User: The target is an OB-fold nucleic acid binding domain-containing protein from Paracoccus, or possibly one domain of it. OB folds are small beta barrels, many of which bind single-stranded nucleic acids. The binder is a nanobody, numbered here simply by counting along its chain. These are the starting sequences.
Target: MLYCPLPGRRRHPLHAPADTGAGDWSGFEDELTSLDATITDLALSGRNPSLQVRARDGLNWTIELVSRDRMLSAGLTERLAAPGDAVSVTGRLSRNTSDTHIKALRLTIAGRAFELFPEELAEG
Starting nanobody: QVQLVESGGGLVQAGGSLRLSCAASGRTDSINTVGWFRQAPGKEREIVGAIHLSAGLIYYADSVRGRVTISRDYAQNTVYLQMNSLKPEDTAVYYCAASVERTGRLKKSPEEYDYWGQGTQVTVSS

Predicted complex (target, then binder):
Amino acid sequence: MLYCPLPGRRRHPLHAPADTGAGDWSGFEDELTSLDATITDLALSGRNPSLQVRARDGLNWTIELVSRDRMLSAGLTERLAAPGDAVSVTGRLSRNTSDTHIKALRLTIAGRAFELFPEELAEG
Amino acid sequence: QVQLVESGGGLVQAGGSLRLSCAASGRTDSINTVGWFRQAPGKEREIVGAIHLSAGLIYYADSVRGRVTISRDYAQNTVYLQMNSLKPEDTAVYYCAASVERTGRLKKSPEEYDYWGQGTQVTVSS
């Protein structure tokens, strides 16, 4: 995943439909994958909420979450997660295999499930 | 060099549960990924789910997501498929398969798997 370019780069088209976080899956695999891991750090407040987790093989993954408003709607708060907690992440892996990054659709923390994009998981 | 044997299949009522086992022997240290597949009569073999043994990544096909769990027993070289809330459309021969190709990501197509078990029949009655 590349960072956004510096100022002066080409802008998005001005034809206006609201761009949503649901449309920002570029750079991620189409299929869902699950990862069981242990939380090592949480950044649930701020612009880019995330978790850092340690997989069984010792590799660290960055778990991209959603806006604070969406997390609160899903019921996920700082009081329900801590370093050392087991977590199961279901989401889309970065297409860059050197980038250990999952954009999460669902988390299970300490036995509690949090649906971050319920509209994306409605398939049966 | 790798042998896989499935077990745990049988006849079960709709709504019931079964746990399938895939026991590996031979050069088991070479196995990177284990996949579960199924084939119903007249249909193509399809993935049910897969696990990357070292990374712990797990994939579930949409048709079974929420109803199955893949797990492993490190001491027994065995991978399990726990199936719950079984439906008649889950009736199939279930196969485990193993890939020895070293990759950090999961394999989802049957062509990507090197070794196959003989299969175990699961029949779900109404």
């Amino acid at each position: 995943m590349l960072y956004c370019p510096l100022p002066g780069r080409r802008r998005h088209p001005l034809h206006a439909p609201a761009d949503t976080g649901a449309g920002d899956w570029s750079g991620f695999e189409d299929e869902l994958t699950s990862l069981d891991a242990t939380i090592t750090d949480l950044a649930l407040s701020g612009r880019n909420p995330s978790l850092q987790v340690r997989a069984r093989d010792g590799l660290n993954w960055t778990i991209e979450l959603v806006s604070r408003d969406r997390m609160l709607s899903a019921g996920l708060t700082e009081r329900l997660a801590a370093p050392g907690d087991a977590v199961s992440v279901t989401g889309r892996l970065s297409r860059n295999t050197s980038d250990t990054h999952i954009k999460a659709l669902r988390l299970t923390i300490a036995g509690r499930a949090f649906e971050l994009f319920p509209e994306e998981l409605a398939e049966g | 060099q790798v042998q896989l044997v499935e077990s745990g299949g049988g006849l079960v009522q709709a709504g019931g549960s079964l746990r399938l086992s895939c026991a590996a022997s031979g050069r088991t240290d070479s196995i990177n990924t284990v996949g579960w597949f199924r084939q119903a009569p007249g249909k193509e073999r399809e993935i049910v789910g897969a696990i990357h043994l070292s990374a712990g990544l797990i994939y579930y096909a949409d048709s079974v997501r929420g109803r199955v769990t893949i797990s492993r027993d490190y001491a027994q070289n065995t991978v399990y498929l726990q199936m719950n809330s079984l439906k008649p459309e889950d009736t199939a021969v279930y196969y485990c398969a193993a890939s020895v190709e070293r990759t950090g990501r999961l394999k989802k197509s049957p062509e990507e798997y090197d070794y196959w078990g003989q299969g175990t029949q699961v029949t779900v009655s109404s």
What does the site on the target look like?

Expert: It has a greasy center and a polar, largely acidic rim. Target strands supply Thr33, Ser34, Leu35, Leu59, Trp61 and Leu93. Around them, loops contribute Glu29, Glu31 and Asp57, plus a stretch from Ser94 to Thr100 with exposed backbone. The nanobody meets this surface with two loops, CDR2 and CDR3, helped by a few framework residues. In CDR2, Leu57 covers the greasy center; in CDR3, Arg105 and Lys108 face the glutamates.

User: How do we judge a change, and how far can we trust the verdict?

Expert: Each mutant is compared with the best design so far, the template, and replaces it only if it is predicted to be better. Everything here, structures and effects alike, comes from a structure prediction model; nobody has measured binding.

User: Start in CDR2 with p.Ser54Tyr. Ser54 sits at the edge of the interface, only just reaching the target's Asp57. Would the tyrosine hurt the binder's grip on the target?

Expert: Yes, the prediction is weaker binding, and the template stays as it is. The model finds no reliable placement for the mutant, so there are no new contacts to read. One possible reason is size: a bulky ring replaces a very small side chain where the two proteins already come close.

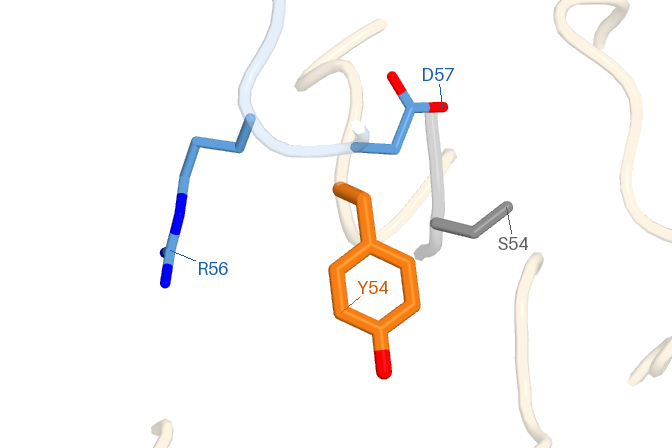
Close-up of p.Ser54Tyr, with the old side chain in gray, the new one in orange and the target's Arg56 and Asp57 in blue. The close-ups each come from a single predicted structure, whose polar contacts are dashed; only those that persist from model to model count as bonds in the text.

User: Now p.Leu57Thr, also in CDR2. Leu57 lies against the target's Thr33, Leu35 and Trp61. What's the effect on binding?

Expert: Negative, by prediction, so the template is unchanged. The model can't settle on a dependable pose for this mutant either. Threonine is smaller and more polar than leucine, so it probably gives the greasy center less to hold on to.

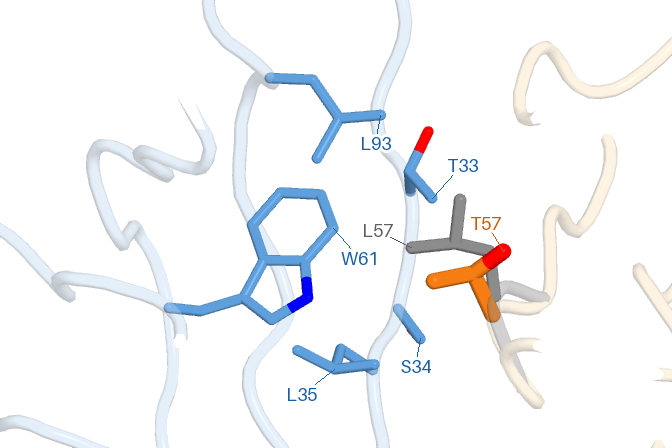
Close-up of p.Leu57Thr, laid onto the earlier design's pose, with the target's Thr33, Ser34, Leu35, Trp61 and Leu93.

User: Over to CDR3 and p.Lys108Tyr. Lys108 forms a salt bridge with the target's Glu31. Here's a statement: this change would impair recognition of the target. True?

Expert: Not true; recognition is predicted to improve, and by a wide margin. The mutant becomes the template, so position 108 is now tyrosine. Tyr108 hydrogen-bonds to the target's Glu29 and rests against Glu31. The salt bridge is gone, but a broad aromatic ring that can also hydrogen-bond may suit this spot better than a flexible charged chain.

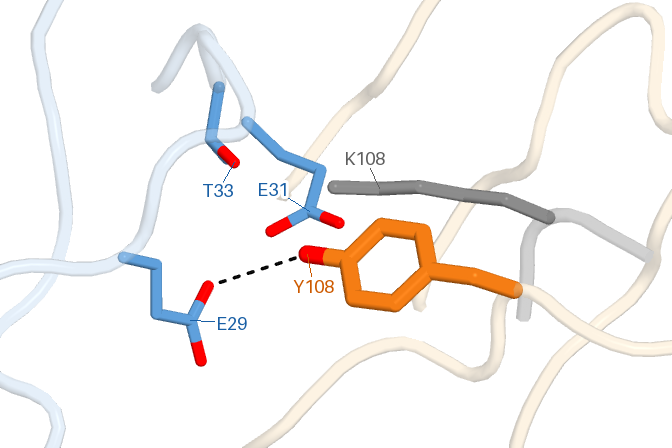
Close-up of p.Lys108Tyr, with the target's Glu29, Glu31 and Thr33.

User: With Tyr108 in place, consider p.Arg105Phe in CDR3. Arg105 makes a salt bridge with the target's Glu29, lies against Leu93 and Thr97, and hydrogen-bonds to the backbone of Ser94, Asn96 and Asp99. Would phenylalanine weaken the grip?

Expert: Yes, binding is predicted to be much weaker, and the template keeps Arg105. No trustworthy pose emerges for the mutant. Phenylalanine could still offer greasy contact, but it has neither the positive charge nor the hydrogen-bonding groups of arginine, and that loss is the likely problem.

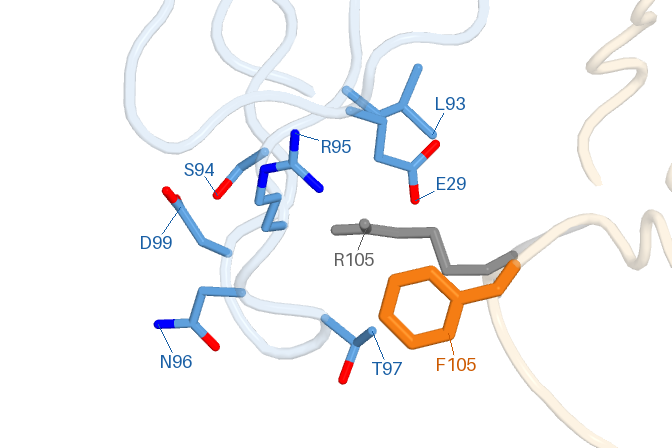
Close-up of p.Arg105Phe, laid onto the earlier design's pose, with the target's Glu29, Leu93, Ser94, Arg95, Asn96, Thr97 and Asp99.

User: Back to position 108, with p.Tyr108Leu. The tyrosine hydrogen-bonds to Glu29 and covers part of Glu31 on the target. What happens to binding?

Expert: Negative, and strongly so in the prediction; Tyr108 stays in the template. The leucine mutant has no pose the model can stand behind. Leucine is greasy but not aromatic, and it can't hydrogen-bond through its side chain, so it seems a poor partner for two glutamates.

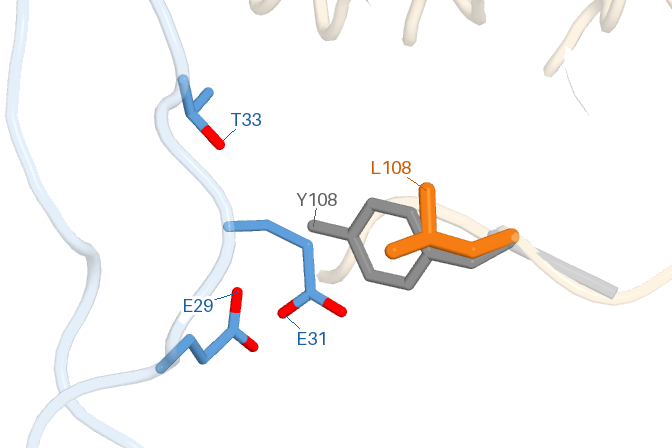
Close-up of p.Tyr108Leu, laid onto the earlier design's pose, with the target's Glu29, Glu31 and Thr33.

User: Take p.Ile58Thr in CDR2. Ile58 pairs with the target's Ser34 through a hydrogen bond between the two backbones. Statement: the change would impair recognition of the target. True?

Expert: Not true; recognition is expected to hold about steady. With no gain predicted, the template keeps Ile58. Thr58 makes the same backbone-to-backbone bond with Ser34. That offers a simple explanation: the contact doesn't depend on the side chain that was swapped.

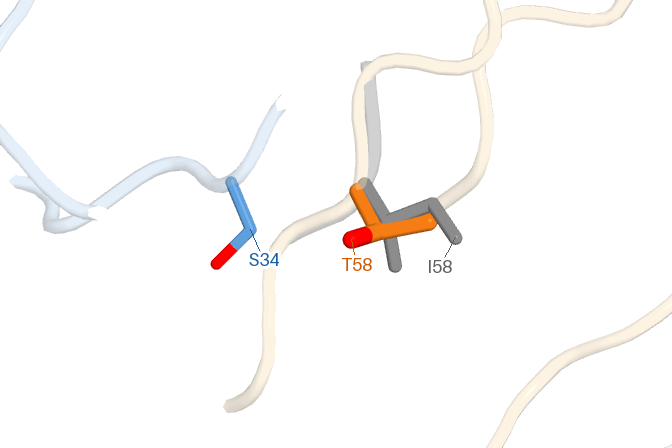
Close-up of p.Ile58Thr, with the target's Ser34.

User: What about p.Pro110Phe, further along CDR3? Pro110 has no lasting contact with the target. Would phenylalanine there cost the binder any grip?

Expert: No, the model predicts better binding, and Phe110 joins Tyr108 in the template. Yet Phe110 doesn't touch the target in any steady way either. The one gain listed is nearby, where Tyr108 now also lies against the target's Glu29. An indirect effect through the loop is possible, but the contacts don't really explain the improvement.

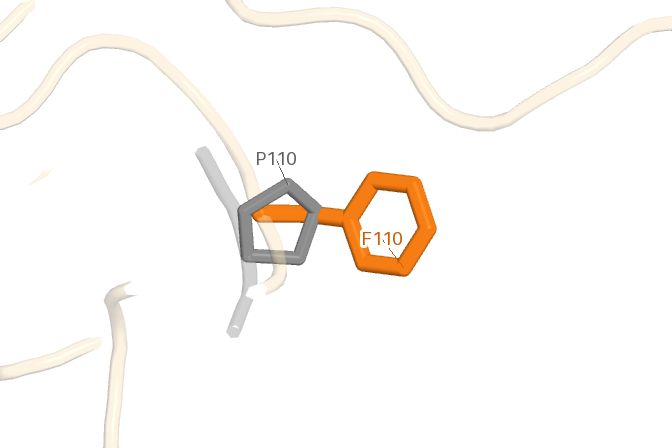
Close-up of p.Pro110Phe, where no target residue is close enough to be drawn.

User: Return to the greasy center with p.Leu57Tyr. In this template Leu57 touches Thr33, Leu35, Trp61 and Leu93 of the target. What's the effect on binding?

Expert: Negative, with a large predicted loss, so Leu57 remains. The model gives no confident arrangement for the mutant. Tyrosine is big enough to fill space, but it brings a polar hydroxyl into mostly greasy surroundings, which may be what the site tolerates badly.

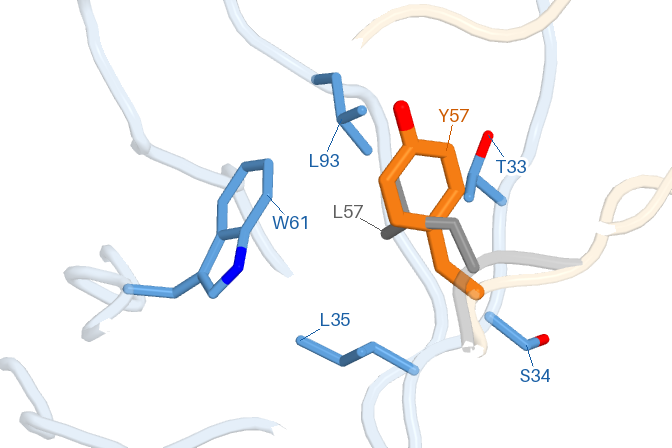
Close-up of p.Leu57Tyr, laid onto the earlier design's pose, with the target's Thr33, Ser34, Leu35, Trp61 and Leu93.

User: And p.Arg105Tyr? The arginine still has its salt bridge with Glu29, its contact with Leu93 and Thr97, and its hydrogen bonds to the backbone of Ser94, Asn96 and Asp99. Statement: tyrosine here would impair recognition. True?

Expert: True; recognition is predicted to be badly impaired, and the template holds on to Arg105. Again there is no reliable pose. Tyrosine can hydrogen-bond, but it is uncharged and has fewer groups to do it with, so it probably can't replace arginine's whole set of polar contacts.

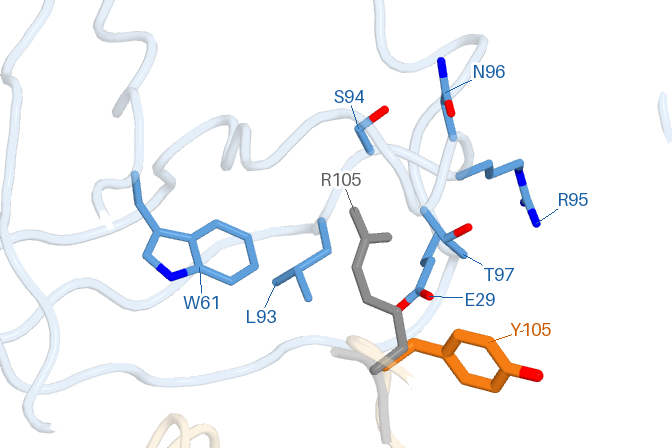
Close-up of p.Arg105Tyr, laid onto the earlier design's pose, with the target's Glu29, Trp61, Leu93, Ser94, Arg95, Asn96 and Thr97.

User: Right beside it is Gly104, which has no steady contact with the target. Would p.Gly104Asn hurt the binder's grip?

Expert: No, it is predicted to improve it, and the mutant becomes the template, now carrying Asn104, Tyr108 and Phe110. The Asn104 side chain hydrogen-bonds to the backbone of the target's Thr97. Other contacts move too: Ser54 now hydrogen-bonds to Asp57, Tyr108 to Thr33, and Arg105 lies against Trp61 but gives up its salt bridge with Glu29. Glycine has no side chain to bond with, so the new Thr97 contact is a plausible reason, though the wider shifts may share in it.

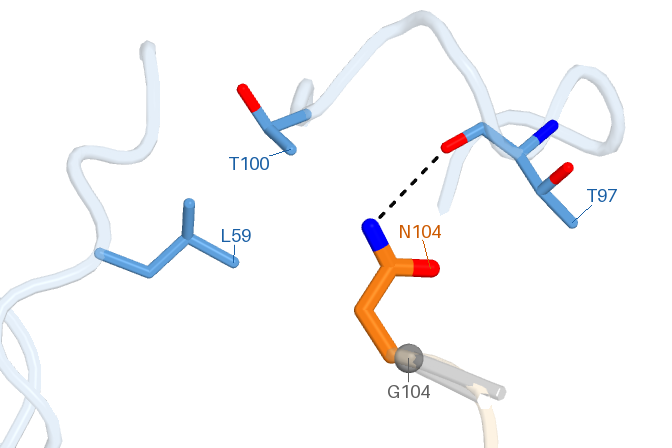
Close-up of p.Gly104Asn, with the target's Leu59, Thr97 and Thr100.

User: On this template, try p.Ile58Leu. Ile58 still has its backbone-to-backbone hydrogen bond with the target's Ser34. The effect on binding?

Expert: Neutral, as far as the model can tell, and the template keeps Ile58. Leu58 preserves the same bond with Ser34. Leucine and isoleucine are also alike in size and greasiness, so little difference would be expected.

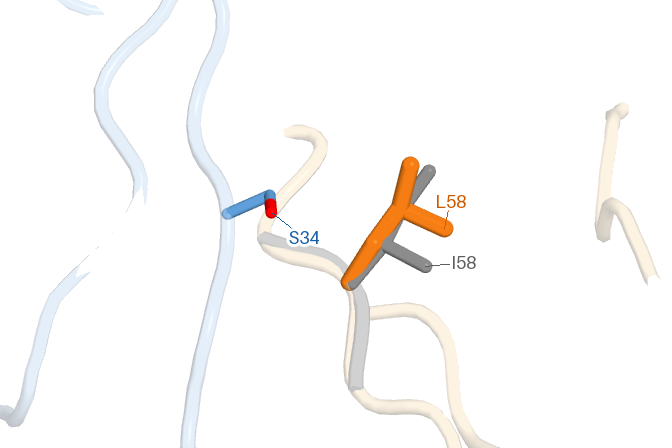
Close-up of p.Ile58Leu, with the target's Ser34.

User: Now p.Leu57Phe, where the leucine covers Thr33, Leu35, Trp61 and Leu93 on the target. Statement: the change would impair recognition. True?

Expert: Not true; recognition is predicted to stay about level, so Leu57 is kept. Phe57 touches the same four residues and adds Ile102, while the binder's Asn104 comes to rest against Trp61. The extra contacts bring no predicted gain. Phenylalanine is larger than leucine but just as free of polar groups, which probably lets it fit in here.

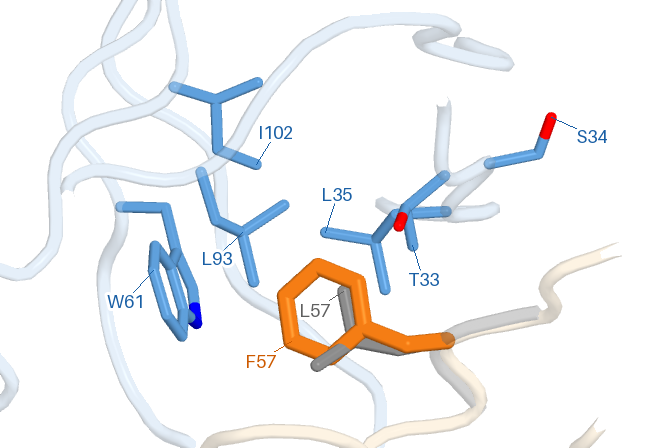
Close-up of p.Leu57Phe, with the target's Thr33, Ser34, Leu35, Trp61, Leu93 and Ile102.

User: Consider p.Tyr108Lys, which puts back the starting residue. Tyr108 now hydrogen-bonds to Glu29 and Thr33 and lies against Glu29 and Glu31 of the target. Would the lysine weaken binding?

Expert: Yes, a large loss is predicted, and Tyr108 stays. Lys108 keeps no steady contact with the target, and the whole pose shifts. The binder's Lys107 moves against Glu31 and Asn104 against Trp61, but Asn104 loses its bond to the Thr97 backbone, Leu57 its contact with Leu93, and Arg105 its contact with Trp61. Positive charge near two glutamates evidently isn't enough in the model; the missing aromatic ring is the likelier issue.

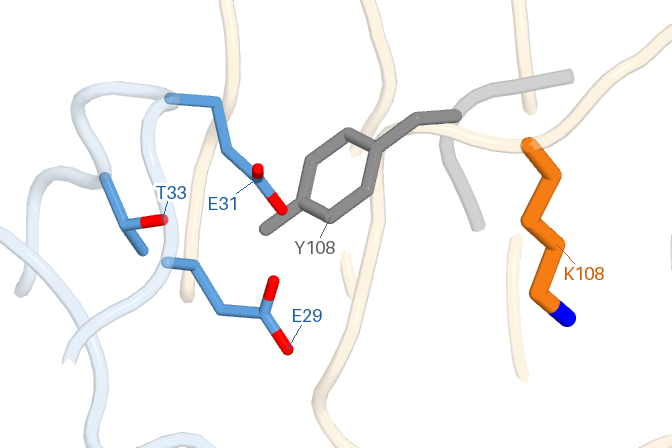
Close-up of p.Tyr108Lys, with the target's Glu29, Glu31 and Thr33.

User: Then p.Tyr108His, starting from the same tyrosine contacts with Glu29, Thr33 and Glu31. What does it do to binding?

Expert: Neutral, according to the prediction, and the template doesn't change. His108 still lies against Glu31 but loses both hydrogen bonds and the contact with Glu29. Histidine is smaller than tyrosine yet still aromatic, which may be why the predicted binding holds.

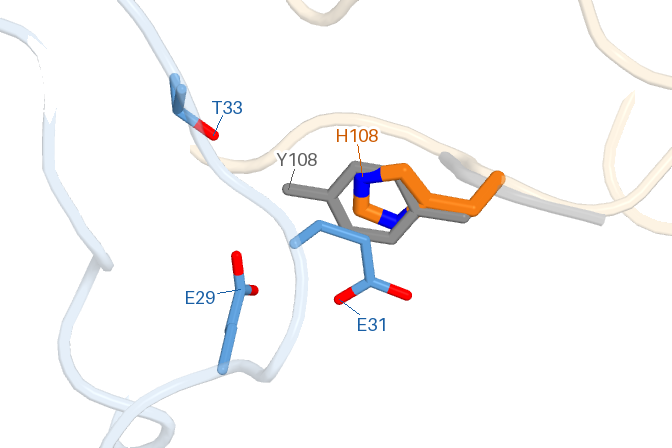
Close-up of p.Tyr108His, with the target's Glu29, Glu31 and Thr33.

User: In CDR2, look at p.Ser54Gly. Ser54 hydrogen-bonds to the target's Asp57 in this template. Statement: removing that side chain would impair recognition. True?

Expert: Not true; recognition is predicted to remain about the same, and Ser54 stays in the template. Gly54 only grazes Arg56 and Asp57, but the backbone of the neighboring Ala55 now hydrogen-bonds to Asp57. That substitute bond may make up for the lost one.

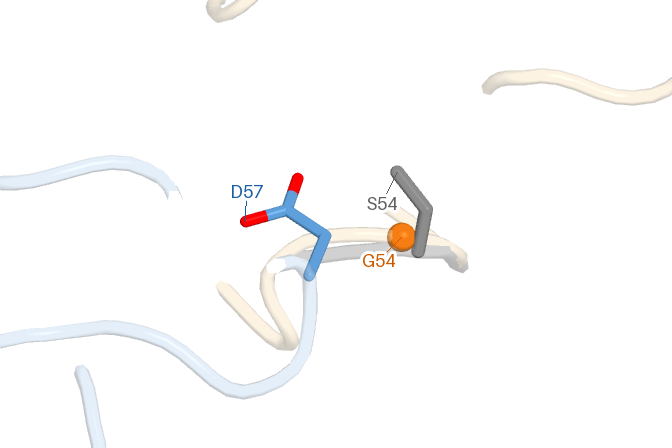
Close-up of p.Ser54Gly, with the target's Asp57.

User: And p.Tyr108Phe, which removes only the hydroxyl from a tyrosine that bonds to Glu29 and Thr33 and lies against Glu29 and Glu31? Would that hurt the grip?

Expert: No, binding is predicted to hold about steady, and Tyr108 is retained. Phe108 still lies against Glu31, without the hydrogen bonds. The ring therefore seems to matter more than the hydroxyl.

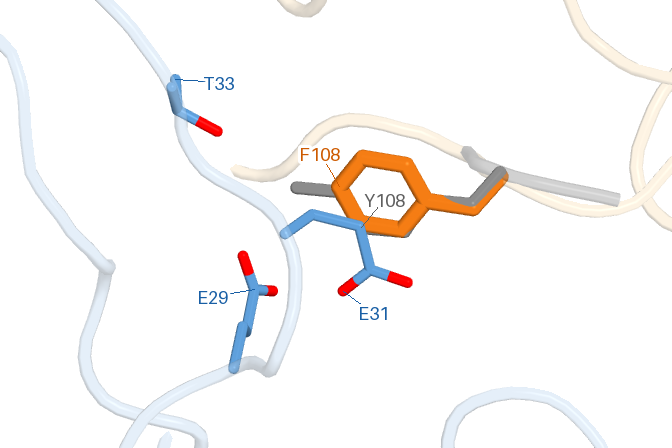
Close-up of p.Tyr108Phe, with the target's Glu29, Glu31 and Thr33.

User: Turn to p.Gly56Arg in CDR2. Gly56 passes close to the target's Ser34 and Leu35 with only slight contact. The effect on binding?

Expert: Negative, and the predicted drop is large, so the template keeps Gly56. No dependable pose is found for the mutant. Arginine is long and charged, and there is probably little room for it where a residue with no side chain runs so close to the target.

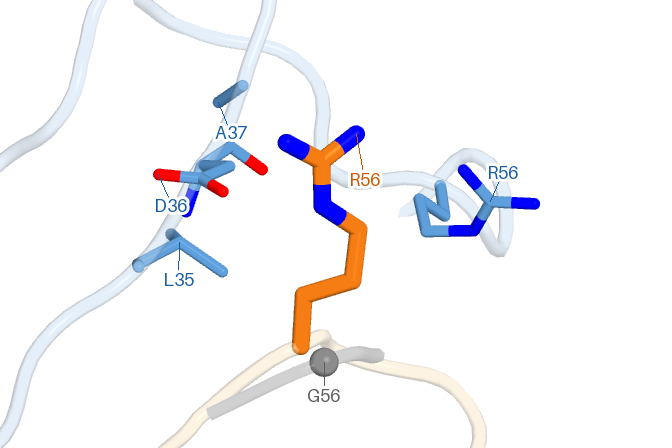
Close-up of p.Gly56Arg, laid onto the earlier design's pose, with the target's Leu35, Asp36, Ala37 and Arg56.

User: Let's put p.Ser54Tyr to the current template, where Ser54 hydrogen-bonds to the target's Asp57. Statement: it would impair recognition. True?

Expert: True; recognition is predicted to be impaired, and Ser54 stays. This time there is a pose to inspect: Tyr54 lies against Asp57, but the hydrogen bond is gone. Since glycine is tolerated here without a side-chain bond, the bulk of tyrosine looks like the likelier problem.

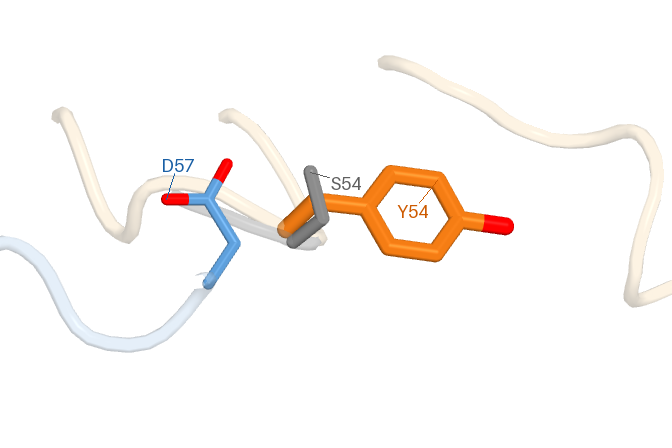
Close-up of p.Ser54Tyr, with the old binder laid onto the new pose and the target's Asp57.

User: So which design stands as the best overall?

Expert: The template carrying p.Lys108Tyr, p.Pro110Phe and p.Gly104Asn, which is predicted to bind far better than the starting nanobody.
Final nanobody: QVQLVESGGGLVQAGGSLRLSCAASGRTDSINTVGWFRQAPGKEREIVGAIHLSAGLIYYADSVRGRVTISRDYAQNTVYLQMNSLKPEDTAVYYCAASVERTNRLKYSFEEYDYWGQGTQVTVSS

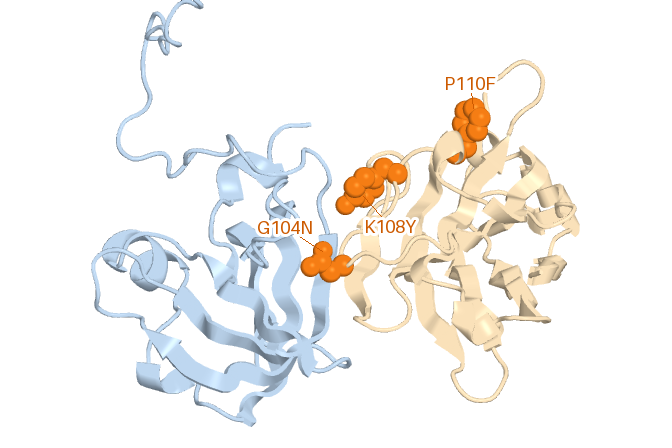
The whole final complex, with the target in pale blue, the binder in pale orange and the side chains that differ from the start as orange spheres.

User: What does this target want from a binder?

Expert: The predictions favor a greasy residue at binder position 57, over the target's Thr33, Leu35, Trp61 and Leu93. Leucine and phenylalanine do about equally well; threonine and tyrosine don't.

At 105 they favor arginine, whose side chain hydrogen-bonds to the backbone of Ser94, Asn96 and Asp99. Neither aromatic replacement is tolerated. The salt bridge with Glu29 looks less essential, since the final design does without it.

Position 108, facing Glu29 and Glu31, calls for an aromatic ring. Tyrosine, phenylalanine and histidine come out about level, while leucine and lysine fall far behind, so neither greasiness nor positive charge alone is enough.

Asparagine at 104 is favored over glycine, plausibly for its bond to the Thr97 backbone, though other contacts shifted along with it. Phenylalanine at 110 is favored over proline for reasons the contacts leave open.

Where CDR2 runs close to the target, small is safer: serine or glycine at 54, and glycine at 56. Avoid tyrosine at 54 and arginine at 56. Position 58 is forgiving among isoleucine, threonine and leucine, all of which keep the backbone bond to Ser34.